Q: Here are a bacterial RsaL-like helix-turn-helix domain protein and an antibody Fv designed against it, numbered sequentially along each chain.

Target: MGKSMGGKSPKLICRTGQEARELRHKFGLNQVDFWGQIEVTQSGGSRYESGRRMPDQVTLLLHLAYGTERQANMLLAHLRQREE

Starting design: VH: QVQLTESGPGLVAPSQSLSITCTVSGFSLTKYIIHWVRQPPGKGLEWLVVILSNGRTNYNSALKSRLSISKDNSKSQVFLKMNSLQTDDTAMYYCARFSDEDYWGQGTTLTVSS VL: DIELTQSPATLSVTPGDSVSLSCRASQSVDDELHWYQQKSHESPRLLIKYSSELASGIPSRFSGSGSGTDFTLSINSVETEDFGMYFCQQNITSPTTFGGGTKLEIK

Co-folded model of the target and the binder:
């Protein structure tokens, strides 16, 4: 698998499904509500939490949806960066 | 010292509306979600509704037409409203935070009676 | 909605007995099944989270097992403080649902 957005991406809050499960538990969200926020089905999310590799897009969306405002804004700024 | 406290009217006549407030302390409503659960006397627990940290809501479908939930993050308050009360709405009403640790309020009793 | 069926409805036991309470879900809830204790005039108290994890401050005589649809709460050597109601709860999806409860009472 290649690196998403190159190696310059900010450190993401969840790189593994286990980290996502820990975050979900911290905030008391069920799988439907947690994963549904980023358009992942409950069954898809359950498989990620059990060890299925999360696509890079999923890890980016988790960061934007569940990171602190600062973390999310830093990722957005990075993704929107353009030389003009 | 997480704490949740419900306050409500106690006694209400049939067909009227219920308004209950859950006041929280020790955590932010911008990070944690709040559920409402009721328990009729001598009976089991019935989930009513959840309000998520971002304000999205999910309602018990059997009660959805009569329920609404909202919150004021700055006041640390969650508001439950139920319309068209009947005697079988008599119950203890709890607010709760289901998270890495579970916290329940002490509950507030609603009696629906003439 | 996911129905949770608890059995038996009542267990009458003497302190020191060991007991098992059953909770069966109408469809898989994976390990997202929790157990609560409720004594008279009190709010529910979390005992077991995620099928088998002991909640903070709960004595080790309590344990939980199971996954999918069949779950068990076990109490080794019941103490007098353990009498009361026990509920299972699933929170894998909305609506969150509770079982009807098992009453643990002194024989």
């Amino acid at each position: 698998m290649g690196k998403s957005m190159g190696g310059k991406s900010p450190k993401l809050i969840c790189r593994t499904g286990q980290e996502a499960r820990e975050l979900r538990h911290k905030f008391g969200l069920n799988q439907v509500d947690f994963w549904g926020q980023i358009e992942v089905t409950q069954s898809g999310g359950s498989r990620y939490e059990s060890g299925r590799r999360m696509p890079d897009q999923v890890t980016l969306l988790l960061h934007l949806a569940y990171g602190t405002e600062r973390q999310a804004n830093m990722l957005l700024a990075h993704l929107r960066q353009r030389e003009e | 010292q997480v704490q949740l406290t419900e306050s409500g009217p106690g006694l209400v006549a049939p067909s009227q509306s219920l308004s209950i407030t859950c006041t929280v302390s020790g955590f932010s409503l911008t990070k944690y979600i709040i559920h409402w659960v009721r328990q009729p006397p001598g009976k089991g627990l019935e989930w009513l509704v959840v309000i998520l940290s971002n304000g999205r809501t999910n309602y018990n479908s059997a009660l959805k037409s009569r329920l609404s939930i909202s919150k004021d993050n700055s006041k640390s308050q969650v508001f439950l409203k139920m319309n068209s009360l009947q005697t079988d709405d008599t119950a203890m009403y709890y607010c709760a935070r289901f998270s890495d640790e579970d916290y329940w309020g002490q509950g507030t009793t609603l009696t629906v009676s003439s | 909605d996911i129905e949770l069926t608890q059995s038996p409805a009542t267990l009458s036991v003497t302190p020191g007995d060991s007991v098992s309470l059953s909770c069966r879900a109408s469809q898989s809830v994976d390990d997202e099944l929790h157990w609560y204790q409720q004594k008279s005039h009190e709010s529910p108290r979390l005992l077991i989270k995620y099928s088998s994890e002991l909640a903070s401050g709960i004595p080790s005589r309590f344990s939980g097992s199971g996954s999918g649809t069949d779950f068990t709460l076990s109490i080794n050597s019941v103490e007098t403080e353990d009498f009361g109601m026990y509920f299972c709860q699933q929170n894998i999806t909305s609506p969150t649902t509770f079982g009807g409860g098992t009453k643990l009472e002194i024989k």

How does the antibody sit?

A: Light Asp31 forms a salt bridge with target Arg21, and light Glu32 with target Arg21 and Arg24, despite lying near target Glu49. Light residues 91 to 93 cover target Asn30 to Val32, while heavy CDR-H2 reaches target Asp33 and Gln37. Structures and outcomes here all come from computer predictions, with no laboratory measurement.

Q: How does predicted affinity change with heavy asparagine 54 to aspartate, heavy asparagine 58 to serine and light glutamate 32 to threonine?

A: It falls sharply. The parent's asparagines hydrogen-bond to target Gln37 and Asp33, and its glutamate pairs with the arginines. The variant has no reliable pose, and the mutations' effects cannot be separated.

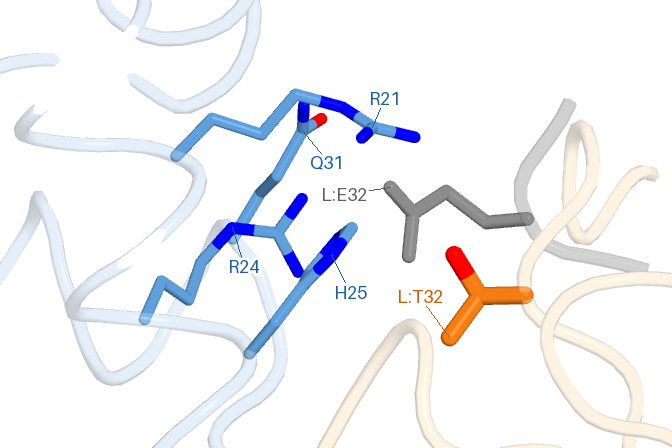
Light glutamate 32 to threonine near target Arg21, Arg24, His25 and Gln31, with the old side chain gray, the new orange and target residues blue. These views use one predicted model apiece and draw its polar contacts as dashes; only those that persist from model to model count as bonds in the text.

Q: Does light aspartate 30 to serine improve or worsen predicted binding?

A: Neither; it looks neutral. The aspartate's hydrogen bond to target Ser46 disappears, as does light Asn91's to target Asn30, so both seem dispensable in this pose.

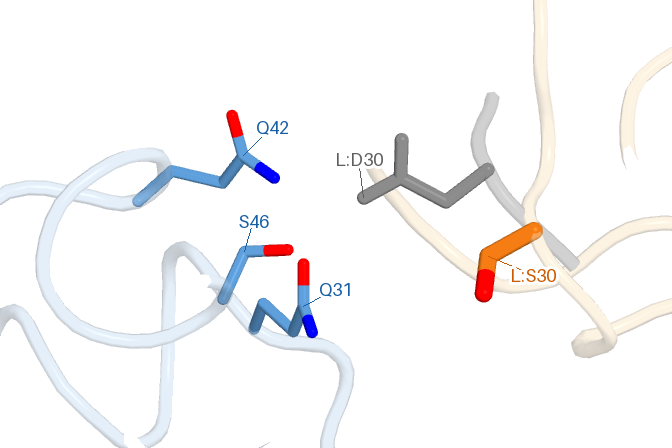
Light aspartate 30 to serine, with target Gln31, Gln42 and Ser46.

Q: With heavy isoleucine 33 to alanine, does the antibody hold on as well?

A: Yes, about as well in the prediction. Isoleucine rests against target Leu29 and alanine only grazes it, suggesting this hydrophobic contact contributes little.

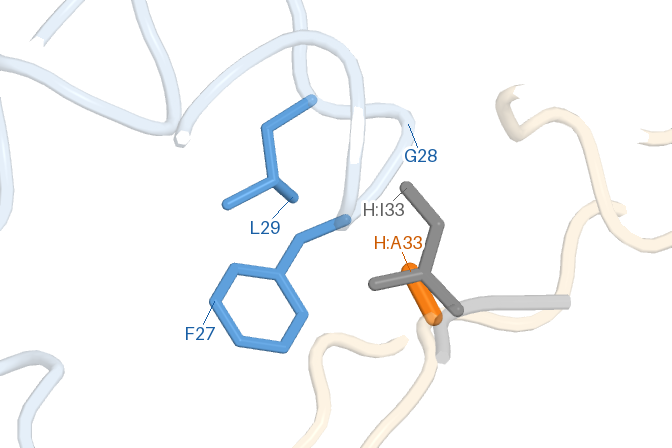
Heavy isoleucine 33 to alanine, with target Phe27, Gly28 and Leu29.

Q: Would heavy serine 99 to aspartate, light aspartate 31 to glycine and light tyrosine 50 to aspartate be preferred over the parent?

A: No, the parent is predicted to bind far better. Glycine cannot keep the salt bridge to target Arg21, and aspartates replace both a ring lying against target His25 and a serine skimming target His25 to Gly28. Any could be costly, but no dependable pose emerges.

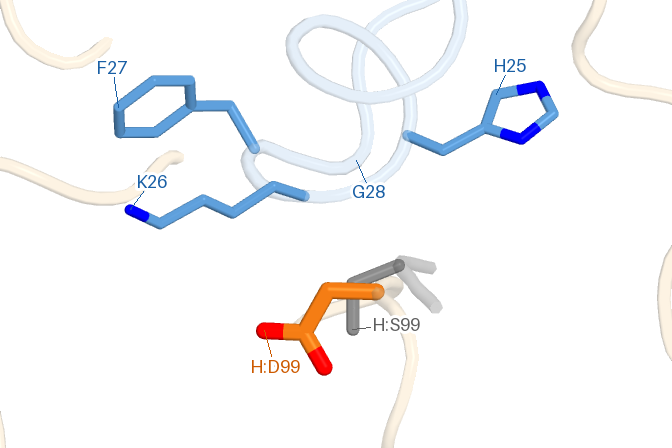
Heavy serine 99 to aspartate, with target His25 through Gly28.

Q: Describe the effect of light aspartate 30 to proline, light tyrosine 50 to histidine and light asparagine 91 to valine.

A: Predicted affinity falls. The original residues meet target Ser46, His25 and Asn30, respectively. Proline and valine lack hydrogen-bonding side chains, and proline may constrain the loop, but the uncertain pose leaves the cause open.

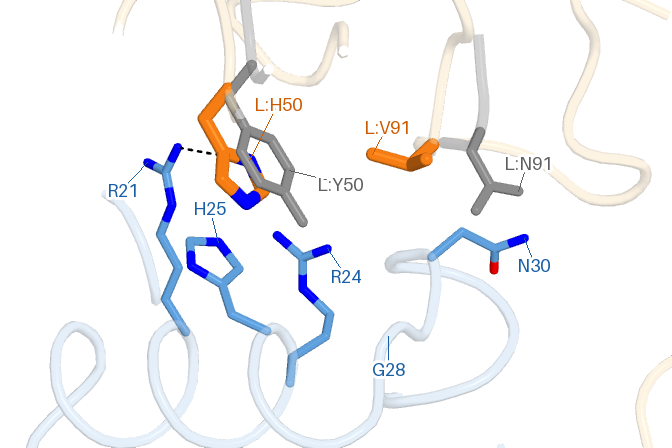
Light asparagine 91 to valine and tyrosine 50 to histidine, with target Arg21, Arg24, His25, Gly28 and Asn30.

Q: Do heavy lysine 31 to valine, tyrosine 32 to leucine and arginine 56 to threonine help or hurt?

A: Neither, by prediction. The first two originally brush target Phe27 and the third target Gln37. Their replacements make no consistent contact, so apparently little is lost or gained.

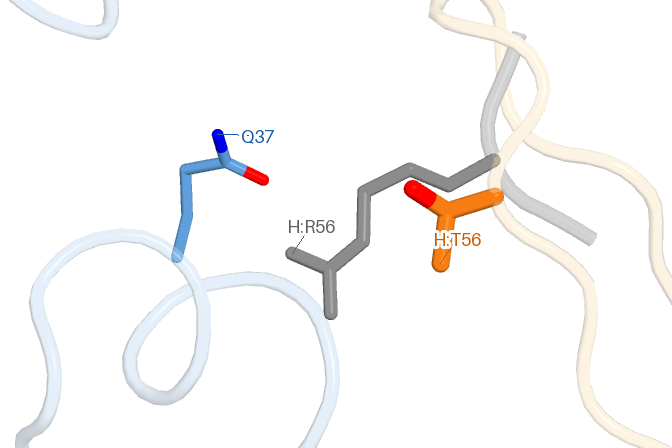
Heavy arginine 56 to threonine, with target Gln37.

Q: Does light glutamate 32 to serine, alone, keep the parent's grip?

A: No, it is predicted to hold less well, and its placement becomes uncertain. Short, neutral serine cannot form salt bridges with target Arg21 and Arg24, which probably outweigh any repulsion from target Glu49.

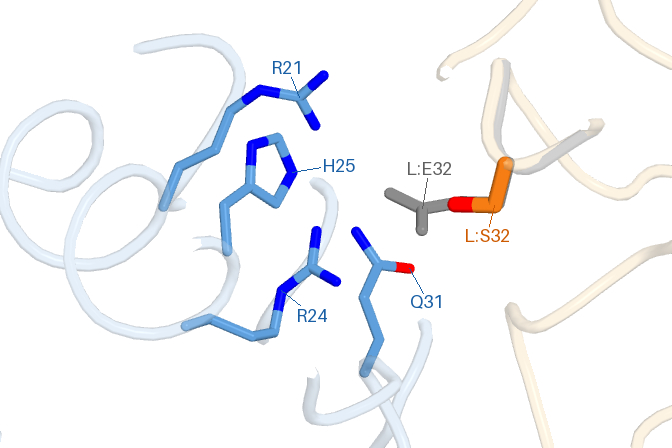
Light glutamate 32 to serine, overlaid on the parent's pose, with target Arg21, Arg24, His25 and Gln31.

Q: Would heavy serine 99 to threonine be preferred?

A: Yes, it is predicted to bind better and becomes the parent. Serine skims target His25 to Gly28, threonine grazes only Gly28, and light Asp30 loses its bond to target Ser46. These contacts do not explain the gain.

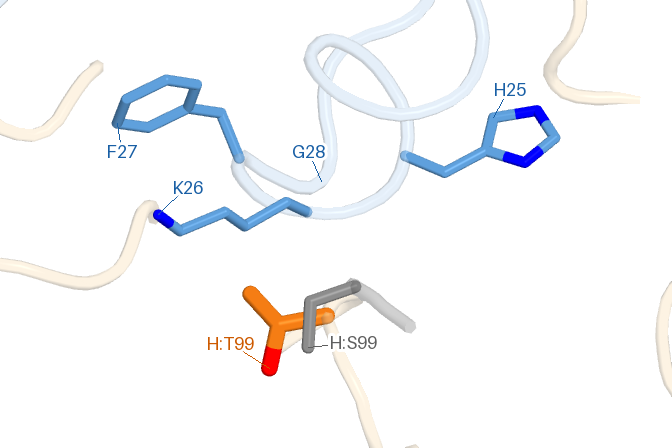
Heavy serine 99 to threonine, with target His25 through Gly28.

Q: What follows from heavy lysine 31 to aspartate, heavy phenylalanine 98 to leucine and light glutamate 32 to aspartate?

A: Predicted affinity drops steeply, with no trustworthy pose. The two heavy residues have little or no target contact in the parent, whereas the glutamate binds target Arg21, Arg24 and His25. Aspartate keeps the charge but may fall short of them, though the other mutations could also matter.

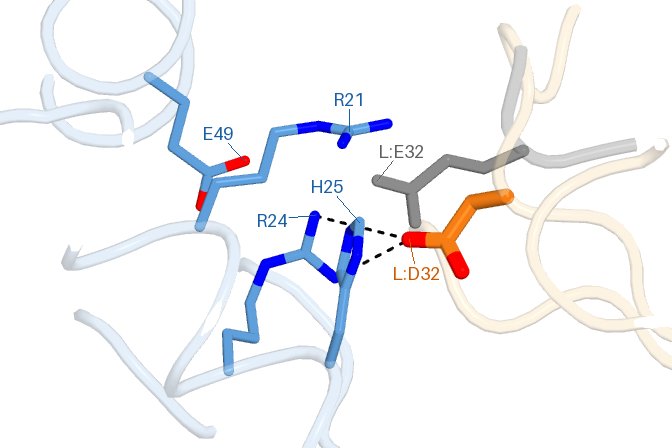
Light glutamate 32 to aspartate, with target Arg21, Arg24, His25 and Glu49.

Q: Is binding improved or worsened by heavy arginine 56 to leucine, heavy asparagine 58 to glycine and light tyrosine 50 to isoleucine?

A: Improved, in the prediction, making this the parent. Where arginine only brushes target Gln37, leucine nestles against it and target Tyr66, plausibly a good home for a nonpolar side chain. Glycine gives up the bond to target Asp33, while isoleucine keeps contact with target His25.

The pose also shifts. Heavy Ile33 moves from target Leu29 to Phe27, heavy His35 bonds to that phenylalanine's backbone, and heavy Val50 meets the leucine. Heavy Leu52 leaves target Asp33, and light Asn91 loses a bond to target Asn30. No single mutation can be credited.

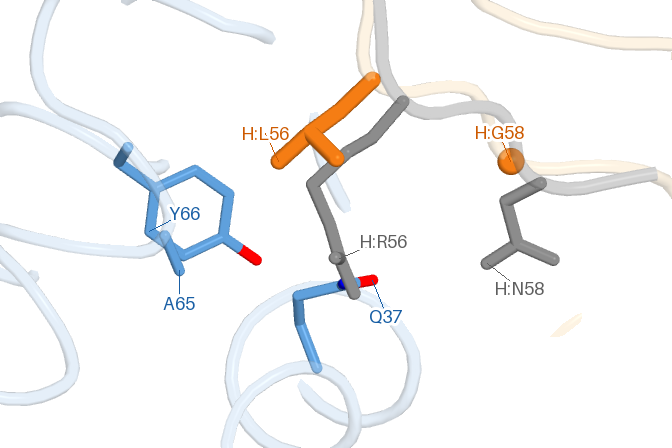
Heavy arginine 56 to leucine and asparagine 58 to glycine, with the old binder overlaid on the new pose, near target Gln37, Ala65 and Tyr66.

Q: Does the hold survive heavy leucine 52 to alanine, light aspartate 31 to threonine and light glutamate 32 to aspartate?

A: It is predicted to be much weaker, with no settled pose. The leucine lies against target Phe27, Leu29 and Tyr66, a hydrophobic patch alanine is probably too small to cover. The light mutations also remove one acid facing the target arginines and shorten the other.

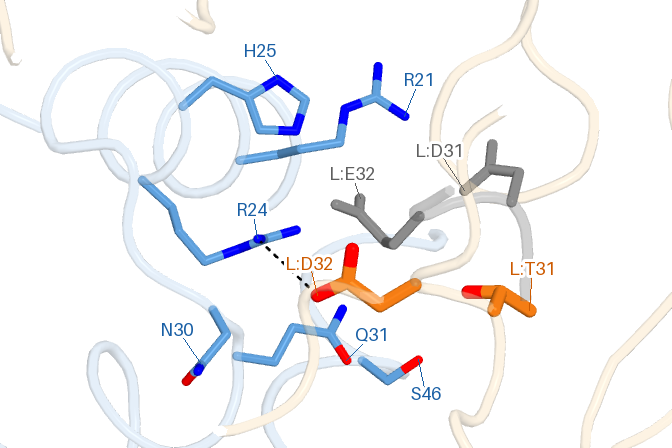
Light glutamate 32 to aspartate and aspartate 31 to threonine, with target Arg21, Arg24, His25, Asn30, Gln31 and Ser46.

Q: Would heavy leucine 56 to arginine, heavy glycine 58 to aspartate and light aspartate 31 to threonine beat the parent?

A: No, the parent's predicted binding is far stronger. Arginine loses leucine's contacts with target Gln37 and Tyr66, and aspartate, like glycine, finds no stable partner. Threonine reduces the salt bridge with target Arg21 to a hydrogen bond. The pose shifts, returning heavy Ile33 to target Leu29 and heavy Leu52 to target Asp33, and breaking heavy His35's backbone bond.

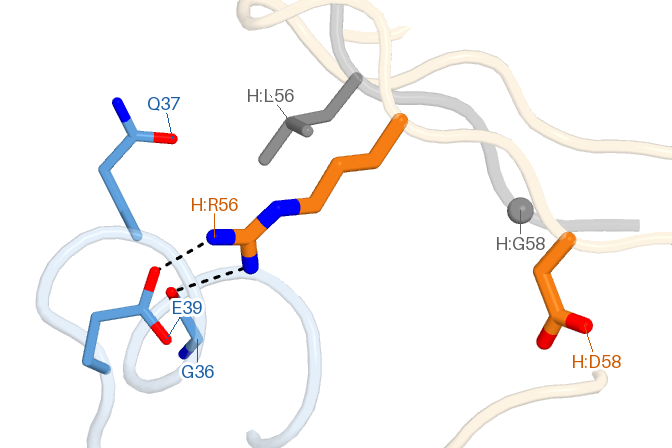
Heavy leucine 56 to arginine and glycine 58 to aspartate, with the old binder overlaid on the new pose, near target Gly36, Gln37 and Glu39.

Q: How does affinity respond to heavy lysine 31 to aspartate, isoleucine 33 to glycine and threonine 99 to serine?

A: Predicted affinity rises greatly, and this becomes the parent. Aspartate, like lysine, only grazes target Lys26, though its charge may suit that neighbor better. Glycine gives up contact with target Phe27, and serine trades threonine's contact with target Gly28 for a hydrogen bond to the Lys26 backbone. Heavy Asn54 gains a bond to target Tyr66's backbone, while heavy Val50 leaves target Leu29. Smaller side chains may let the loops settle closer, but no mutation is isolated.

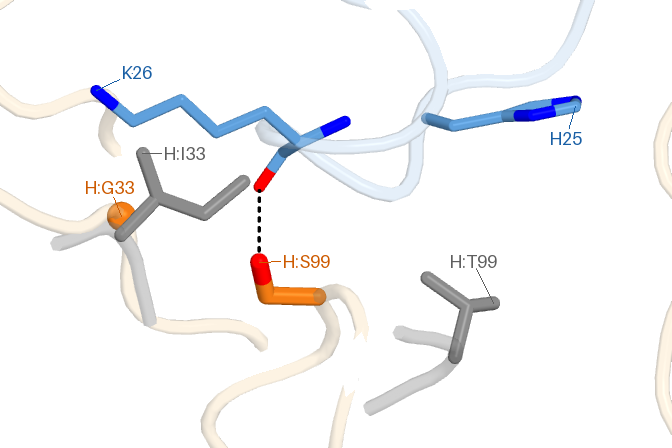
Heavy threonine 99 to serine and isoleucine 33 to glycine, with the old binder overlaid on the new pose, near target His25 and Lys26.

Q: Do light asparagine 91 to glycine, isoleucine 92 to lysine and threonine 96 to tyrosine strengthen or weaken binding?

A: They weaken it greatly in the prediction, leaving no credible pose. In the parent, the asparagine and threonine hydrogen-bond to target Asn30, while the isoleucine lies against target Gln31 and Gln42 and pairs backbones with target Gln31 and Val32. Added flexibility, charge and bulk could each disturb this close fit.

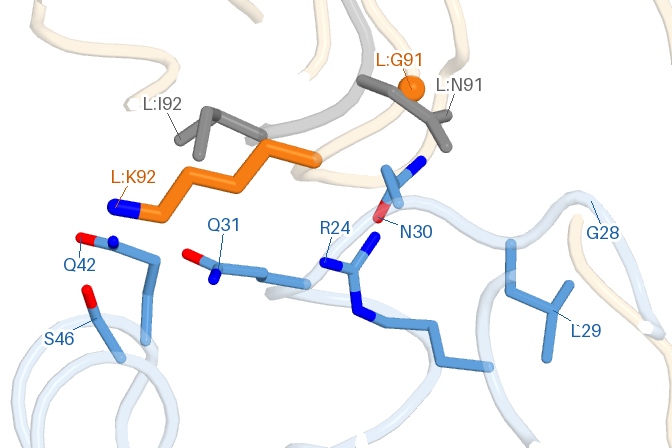
Light isoleucine 92 to lysine and asparagine 91 to glycine, overlaid on the parent's pose, with target Arg24, Gly28 through Gln31, Gln42 and Ser46.

Q: Does a variant with light glutamate 32 to aspartate, isoleucine 50 to tyrosine and isoleucine 92 to lysine hold on as well?

A: No, its predicted hold is far weaker and its pose unresolved. Light Ile50 only skims target Arg21 and His25, so the likelier causes are a shorter acid facing the arginines or a charge against target Gln31 and Gln42.

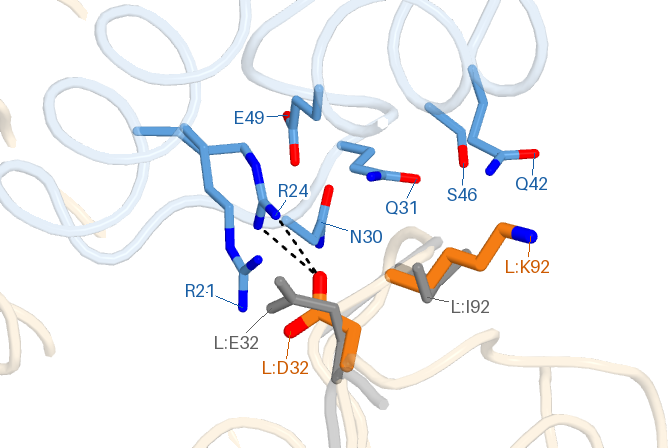
Light isoleucine 92 to lysine and glutamate 32 to aspartate, with target Arg21, Arg24, Asn30, Gln31, Gln42, Ser46 and Glu49.

Q: Which design is best overall?

A: The one carrying heavy Asp31, Gly33, Leu56 and Gly58 with light Ile50, and heavy Ser99 restored. It is predicted to bind far better than the start, with a confidently modelled interface.

Final design: VH: QVQLTESGPGLVAPSQSLSITCTVSGFSLTDYGIHWVRQPPGKGLEWLVVILSNGLTGYNSALKSRLSISKDNSKSQVFLKMNSLQTDDTAMYYCARFSDEDYWGQGTTLTVSS VL: DIELTQSPATLSVTPGDSVSLSCRASQSVDDELHWYQQKSHESPRLLIKISSELASGIPSRFSGSGSGTDFTLSINSVETEDFGMYFCQQNITSPTTFGGGTKLEIK

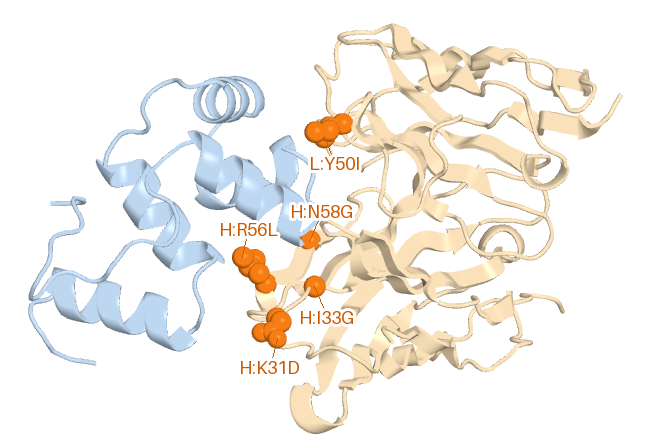
The final complex, with the target pale blue, the binder pale orange and side chains differing from the start as orange spheres.

Q: What does this target want from a binder?

A: The predictions favor acids facing target Arg21 and Arg24: light Asp31 and especially light Glu32, where even a lone replacement costs predicted affinity. They favor keeping light Asn91, Ile92, Thr93, Ser94 and Thr96 fitted along target Leu29 to Asp33.

Heavy Leu52 and Leu56 supply nonpolar cover around target Phe27, Leu29 and Tyr66, while polar heavy His35, Asn54 and Ser99 bond to the target's backbone. Glycine at heavy 33 and 58 accompanies this pose, and light Asp30 looks optional in the starting one.

Avoid shortening or neutralizing the acids at light 31 and 32, shrinking heavy Leu52, or placing positive charge at heavy 56 or light 92, remembering that most of this evidence comes from combined mutations.